The target is an mRNA interferase from a Gammaproteobacteria bacterium.

Target sequence: MVENAISQQLDYGGIYLVRFDPAKGAEVGKQRPAIVLQSSSMLKAGVPTVLVCPLTSQMRPELEIIRVEIPSRDSLAQCSYAMVEHIRSISVRRITHRKLAQISQTEHSQLRDKVLIVMGFDV

Starting minibinder sequence: SRRLERRFLRLARRFNRRFYGLSPENAERVAESLRDLDFFLGFVLHALQVHGRRSPRAARLIRRIIRAFLEWRAS

Modelled complex:
């Protein structure tokens, strides 16, 4: 029963450890930090998938225009880069309840701007 | 304008009911949250990935929602 998971809420802009590989039996899939980009209202409505933005520790200068730097903080041990081009919807079950950090207001604004660019919005 | 805002919210509620299958109450609650730009962007990206790629009708409604949002915010 997932009654405890129903009462738990993911924070918009929270960085969580996420399992992107499928788990099989007792096998633990690979985990990567990702930013939750889904409002709590959608989560409470029972939508089973969540939009996330995965992080990488690899700096790729040629991709800076679609990356947002997230310096290390709290339980996020390495300076990381949000990969806007890899934003994806995943099953809510893949998101662990281990919150590592929270993006700042500045980082949130930077992320929004890069999302708009990727989506082709002319604002 | 309140007219443009109501149109945006109506289209969003329609998508929530038809493609996400939400109850009337949840469809409204989610649509109301989309006044926030960041929540709106997350909604659009999620909707495109989950529904828009498989359904031309979903994709068309998403585009109408985007246009309605932009028109409302520019007013």
């Amino acid at each position: 029963m997932v009654e405890n998971a129903i009462s738990q809420q993911l924070d918009y802009g929270g960085i969580y450890l996420v399992r992107f590989d499928p788990a099989k039996g007792a096998e633990v899939g690979k985990q990567r930090p990702a930013i939750v980009l889904q409002s709590s209202s959608m989560l409470k409505a029972g939508v089973p998938t969540v939009l996330v933005c995965p992080l990488t520790s690899q700096m790729r200068p040629e991709l800076e225009i679609i990356r947002v730097e997230i310096p290390s903080r709290d339980s996020l041990a390495q300076c990381s880069y949000a990969m806007v081009e890899h934003i994806r919807s995943i099953s809510v079950r893949r998101i662990t309840h281990r919150k590592l950090a929270q993006i700042s207001q500045t980082e949130h604004s930077q992320l929004r701007d890069k999302v708009l660019i990727v989506m082709g919005f002319d604002v | 304008s309140r007219r443009l805002e109501r149109r945006f919210l109506r289209l969003a509620r329609r998508f929530n009911r038809r493609f996400y299958g939400l109850s009337p109450e949840n469809a409204e609650r989610v649509a109301e949250s989309l006044r926030d730009l960041d929540f709106f962007l997350g909604f659009v990206l999620h909707a495109l990935q989950v529904h828009g790629r498989r359904s031309p009708r979903a994709a068309r409604l998403i585009r109408r929602i985007i246009r309605a949002f932009l028109e409302w915010r520019a007013s």

All structures and outcomes here were predicted by computer, not measured in the laboratory.

## Variant 1

The binder first received p.Asn26Asp and p.Val50Glu. Asn26, in its second helix, had rested against target Ala45, while Val50, in its third, had only grazed target Thr49 and Ser89.

Together the mutations were predicted to strengthen binding greatly, making this the best design so far. Asp26 stayed against Ala45, Glu50 hydrogen-bonded to Thr49 and Ser89, and binder His46 also bonded to Ser89. This polar network plausibly helped, although the pair alone could not assign credit.

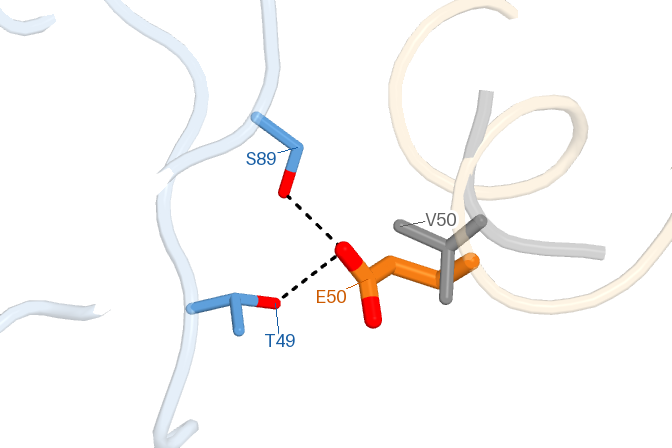
The p.Val50Glu site beside target Thr49 and Ser89, with the old side chain gray, the new one orange and target residues blue. Each close-up shows one of several predicted models, with close polar atoms joined by dashes; some don't hold up in repeat predictions, and the text doesn't count them.

## Variant 2

Next, p.Glu50Gln neutralized the binder side chain bonded to target Thr49 and Ser89.

The predicted effect was strongly negative. Gln50 kept those bonds, but binder His46 lost its bond to Ser89. A charged carboxylate may accept stronger hydrogen bonds than an amide and organize its neighbors better.

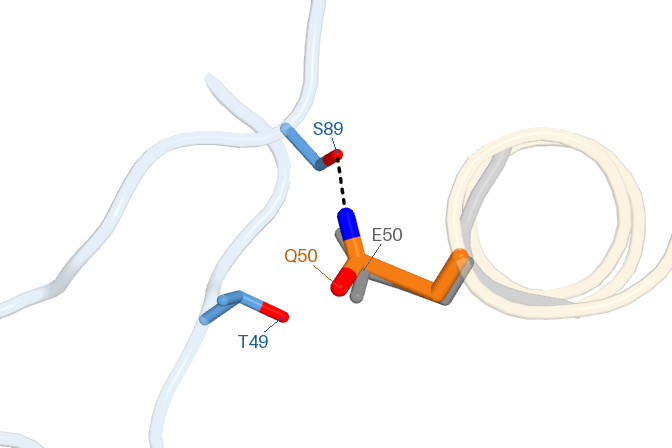
Mutation p.Glu50Gln with target Thr49 and Ser89.

## Variant 3

This variant combined p.Asp26Val and p.Leu45Asp. Binder Asp26 had touched target Ala45, and binder Leu45 had lain against target Leu51.

It was predicted to bind far more weakly, and no reliable bound structure emerged. Pushing a charge against a hydrophobic surface at position 45 was a likely cause, but neither mutation was tested alone.

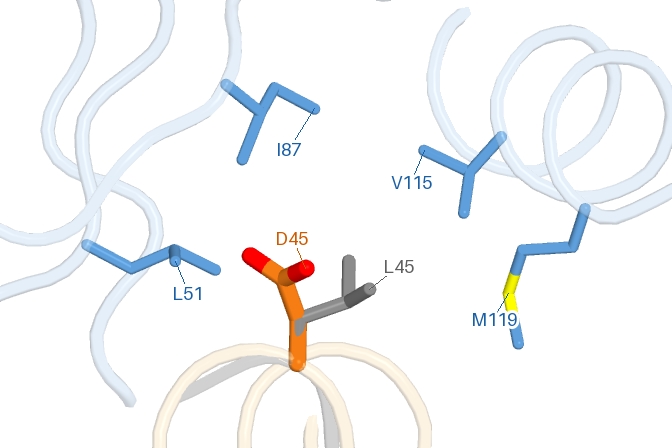
Mutation p.Leu45Asp, overlaid on the earlier pose, with target Leu51, Ile87, Val115 and Met119.

## Variant 4

Leu48, in the binder's third helix, had no consistent target contact before p.Leu48Arg.

The mutation was predicted to strengthen binding and was carried forward. Arg48 only brushed target Met119, while binder Leu41 gained contact with target Val115. These small changes did not clearly explain the gain.

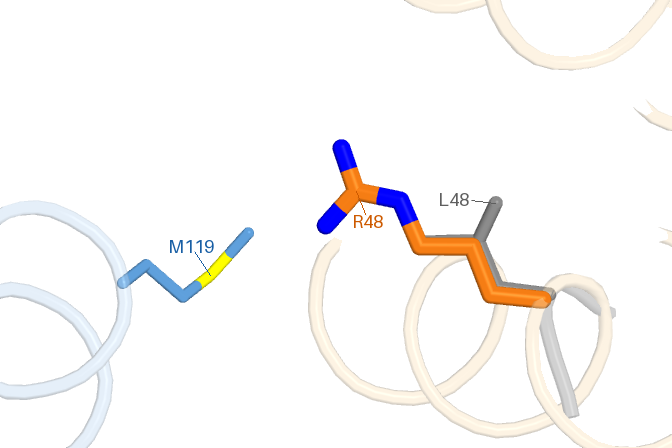
Mutation p.Leu48Arg with target Met119.

## Variant 5

With p.Gly42Tyr, a large ring replaced a third-helix glycine that had scarcely reached target Leu51.

The variant was predicted to bind more tightly and became the best design so far. Tyr42 nestled against target Tyr12, Leu37 and Leu51, probably filling space that glycine had left empty. Replacing glycine may also have steadied the helix.

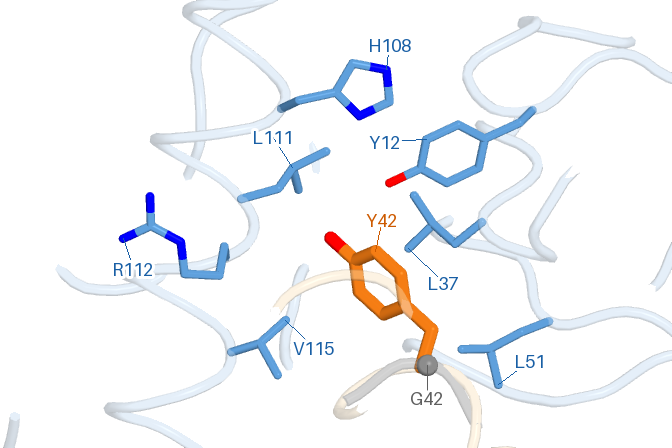
Mutation p.Gly42Tyr with target Tyr12, Leu37, Leu51 and nearby residues.

## Variant 6

Here p.Phe39His accompanied p.Tyr42Ala. Binder Phe39 had touched target Tyr12 and Ser39, and binder Tyr42 had touched Tyr12, Leu37 and Leu51.

The pair was predicted to weaken binding. His39 kept the same partners, whereas Ala42 lost Tyr12 and only skimmed the leucines. The vacated space was the likelier cause.

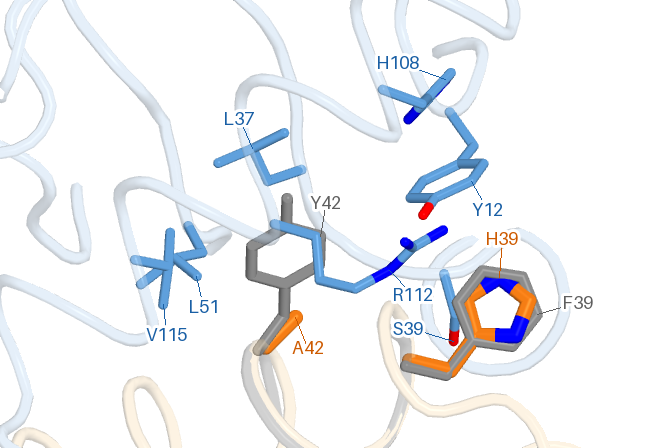
Mutations p.Tyr42Ala and p.Phe39His with target Tyr12, Leu37, Ser39, Leu51 and nearby residues.

## Variant 7

The mutation p.Glu50His put an imidazole where the binder's carboxylate had bonded to target Thr49 and Ser89.

Much weaker binding was predicted. His50 touched Thr49 but bonded to neither residue, and binder His46 again lost its bond to Ser89. As with glutamine, the network seemed to need the carboxylate.

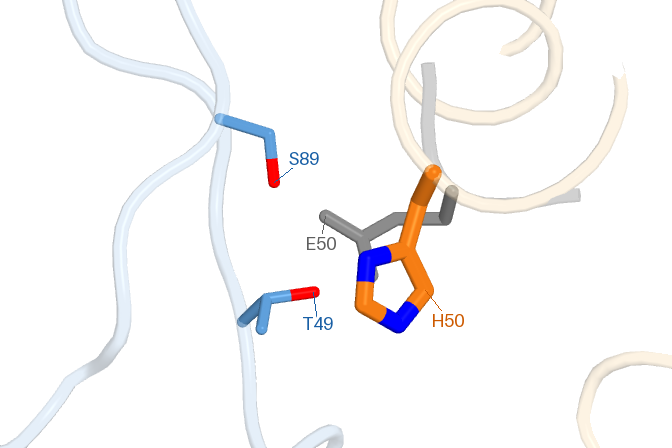
Mutation p.Glu50His with target Thr49 and Ser89.

## Variant 8

Binder Asp26, beside target Ala45, was lengthened by p.Asp26Glu.

The predicted effect was neutral, so aspartate stayed. Glu26 still touched Ala45, suggesting that this site had room for a longer side chain but did not reward it.

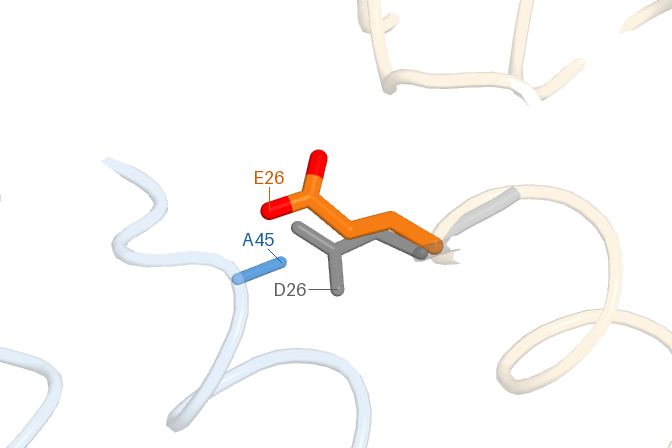
Mutation p.Asp26Glu with target Ala45.

## Variant 9

In p.Asp26Ser, the same neighbor of target Ala45 became smaller and uncharged.

Predicted binding was essentially unchanged. Ser26 made only a glancing contact with Ala45, so neither the charge nor close packing seemed important here.

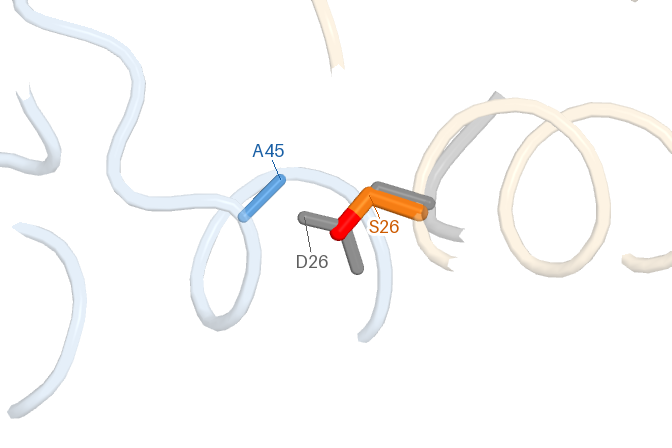
Mutation p.Asp26Ser with target Ala45.

## Variant 10

Asp38, in the binder's third helix, had formed a salt bridge with target Arg112 before p.Asp38Trp.

This mutation was predicted to weaken binding severely, and the variant could not be placed reliably on the target. Tryptophan removed the charge and added considerable bulk, which may not have fitted beside Arg112.

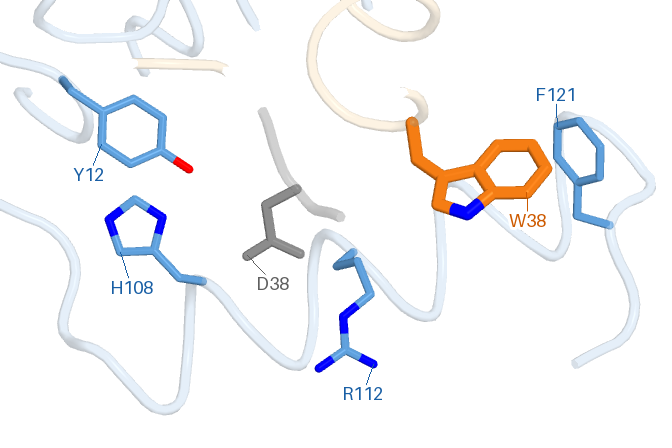
Mutation p.Asp38Trp, overlaid on the earlier pose, with target Tyr12, His108, Arg112 and Phe121.

## Variant 11

In the binder's first helix, p.Tyr20His changed a ring that had leaned on target Met42.

The predicted effect was negative. His20 still reached Met42, but binder His46 lost its bond to target Ser89. The smaller, more polar ring may have covered methionine less well, though the contacts did not explain the distant change.

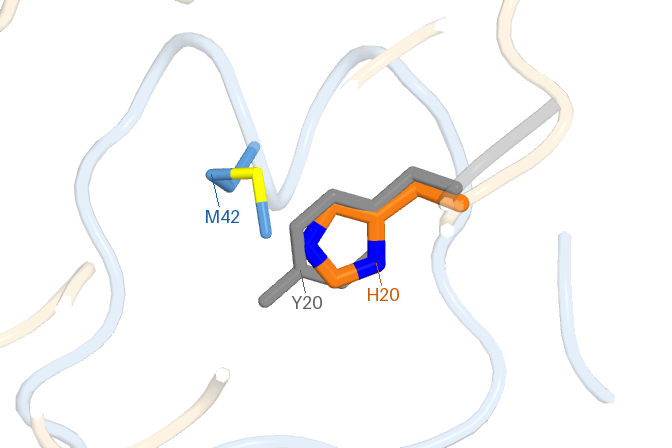
Mutation p.Tyr20His with target Met42.

## Variant 12

This variant paired p.Tyr20Phe with p.Asp38Arg. Binder Tyr20 had contacted target Met42, and binder Asp38 had paired with target Arg112.

It was predicted to bind far more weakly. Phe20 retained Met42, while Arg38 lay against target His108 with no salt bridge. A long, positive side chain near Arg112 was the more plausible culprit, although the mutations were not separated.

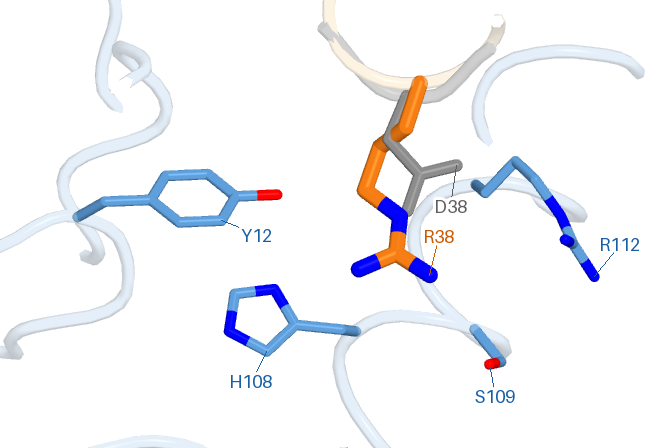
Mutation p.Asp38Arg with target Tyr12, His108, Ser109 and Arg112.

## Variant 13

The reversion p.Asp26Asn restored the binder's original residue beside target Ala45.

It made little predicted difference, although Asn26 kept that contact and added a hydrogen bond to target Glu3. This pointed to p.Val50Glu as the source of the first variant's gain.

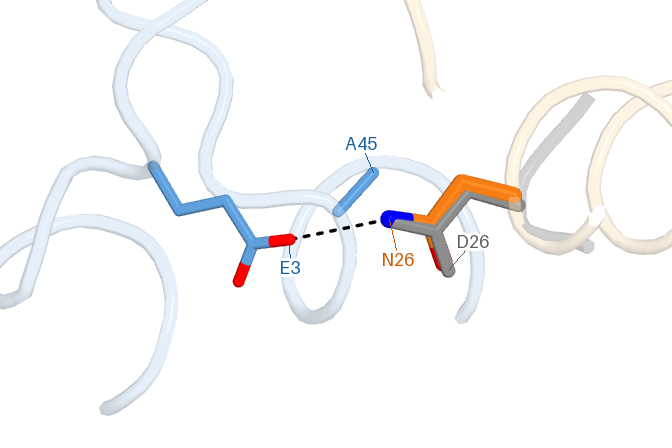
Mutation p.Asp26Asn with target Glu3 and Ala45.

## Variant 14

With p.Asp38Tyr, an aromatic ring replaced the binder's salt-bridge partner for target Arg112.

The predicted effect was strongly negative, and no dependable complex was obtained. As with tryptophan, the ring was probably too bulky for this site.

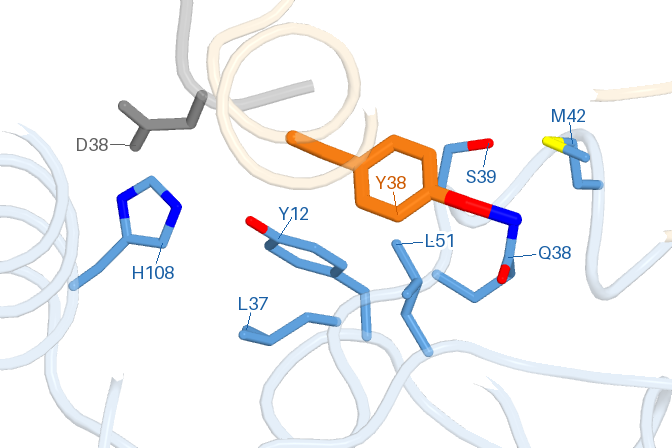
Mutation p.Asp38Tyr with target Tyr12, His108 and nearby residues.

## Variant 15

On its own, p.Phe39His altered the binder ring lying against target Tyr12 and Ser39.

The variant was predicted to bind about as well as the best design so far, which was retained. His39 preserved both contacts, so a polar ring apparently sufficed. This implicated p.Tyr42Ala in the loss seen in variant 6.

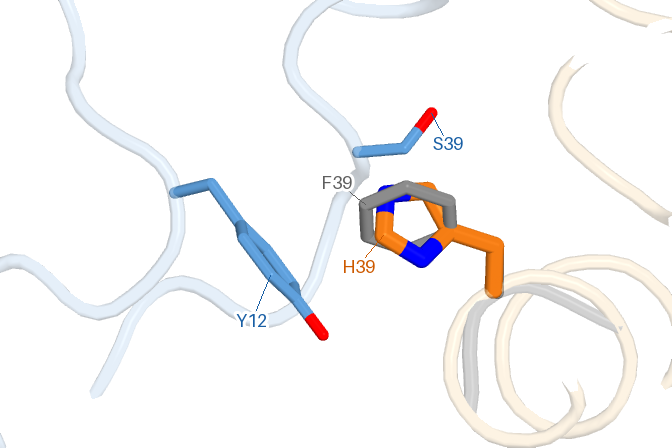
Mutation p.Phe39His with target Tyr12 and Ser39.

## Variant 16

Binder Val30, in the second helix against target Ser41 and Met42, was enlarged by p.Val30Ile.

No appreciable change in binding was predicted. Ile30 kept both partners, but binder Ser33 lost its hydrogen bond to Ser41, and binder Leu22 left target Ala45. Any benefit from the extra carbon may have been offset.

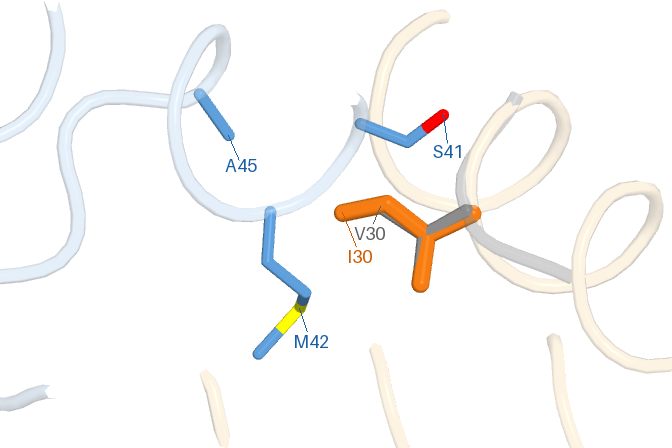
Mutation p.Val30Ile with target Ser41, Met42 and Ala45.

## Variant 17

The mutation p.Tyr42Phe removed the hydroxyl from the binder ring touching target Tyr12, Leu37 and Leu51.

It was predicted to weaken binding, even though Phe42 kept the same partners. The hydroxyl therefore seemed to contribute, but it had shown no hydrogen bond to the target, and the contacts left its role unexplained.

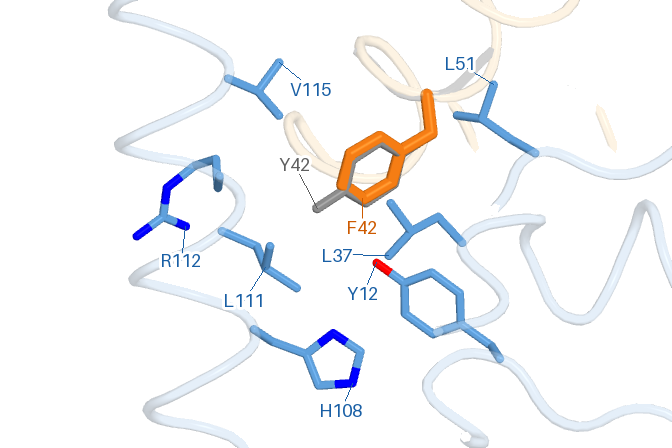
Mutation p.Tyr42Phe with target Tyr12, Leu37, Leu51 and nearby residues.

## Variant 18

Here p.Asp26Ser and p.Asp38Asn neutralized the binder residues beside target Ala45 and Arg112, respectively.

The predicted effect was negligible, and neither was kept. Ser26 again grazed Ala45. Asn38 lost the salt bridge but stayed against Arg112 and hydrogen-bonded to the backbone of target His108. A compact polar shape thus seemed more important at position 38 than negative charge.

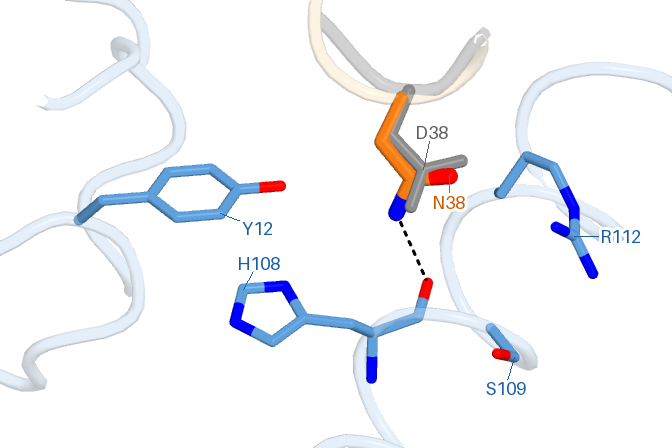
Mutation p.Asp38Asn with target Tyr12, His108, Ser109 and Arg112.

## Variant 19

In p.Phe39Asp, a short acid replaced the binder ring next to target Tyr12 and Ser39.

The variant was predicted to bind more weakly. Asp39 kept Ser39 but lost Tyr12, and binder Ser33 lost its bond to target Ser41. Since histidine had been tolerated, the position probably needed a ring against Tyr12.

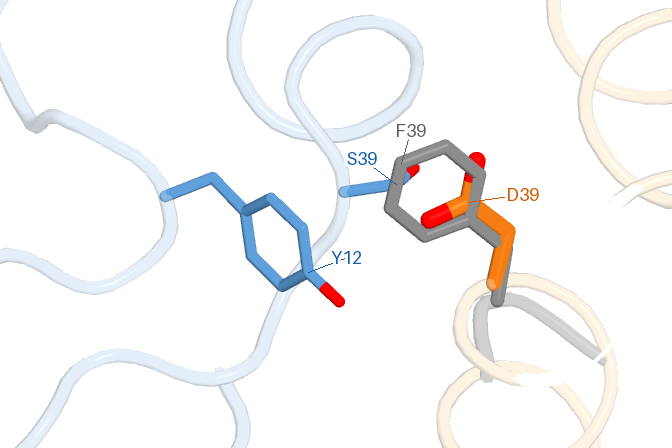
Mutation p.Phe39Asp with target Tyr12 and Ser39.

## What the predictions favored

The best design overall was variant 5, carrying p.Asn26Asp, p.Gly42Tyr, p.Leu48Arg and p.Val50Glu. It was predicted to bind far more tightly than the starting design.

Final sequence: SRRLERRFLRLARRFNRRFYGLSPEDAERVAESLRDLDFFLYFVLHARQEHGRRSPRAARLIRRIIRAFLEWRAS

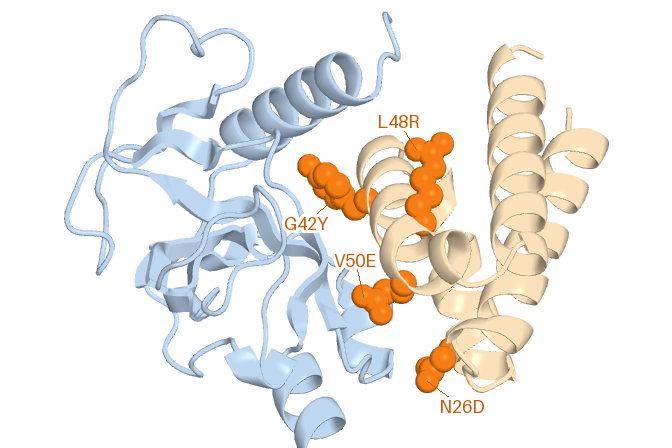
The final complex, with the target pale blue, the binder pale orange and side chains differing from the start as orange spheres.

The binder's third helix carried most of the modelled interface. The predictions favored glutamate at position 50, joining binder His46 in hydrogen bonds to target Thr49 and Ser89, and tyrosine at 42, against target Tyr12, Leu37 and Leu51. They also favored a compact aspartate or asparagine at 38 beside target Arg112, and a phenylalanine or histidine ring at 39 against Tyr12. Arginine surpassed leucine at 48 for unclear reasons. Outside this helix, tyrosine at 20 suited target Met42, while position 26 accepted several polar residues and 30 accepted valine or isoleucine.

The predictions argued against glutamine or histidine at 50, trimming Tyr42, bulky residues at 38, aspartate at 39 and histidine at 20. Less certainly, they discouraged a charge at 45, where leucine met the target's hydrophobic Leu51 and Met119.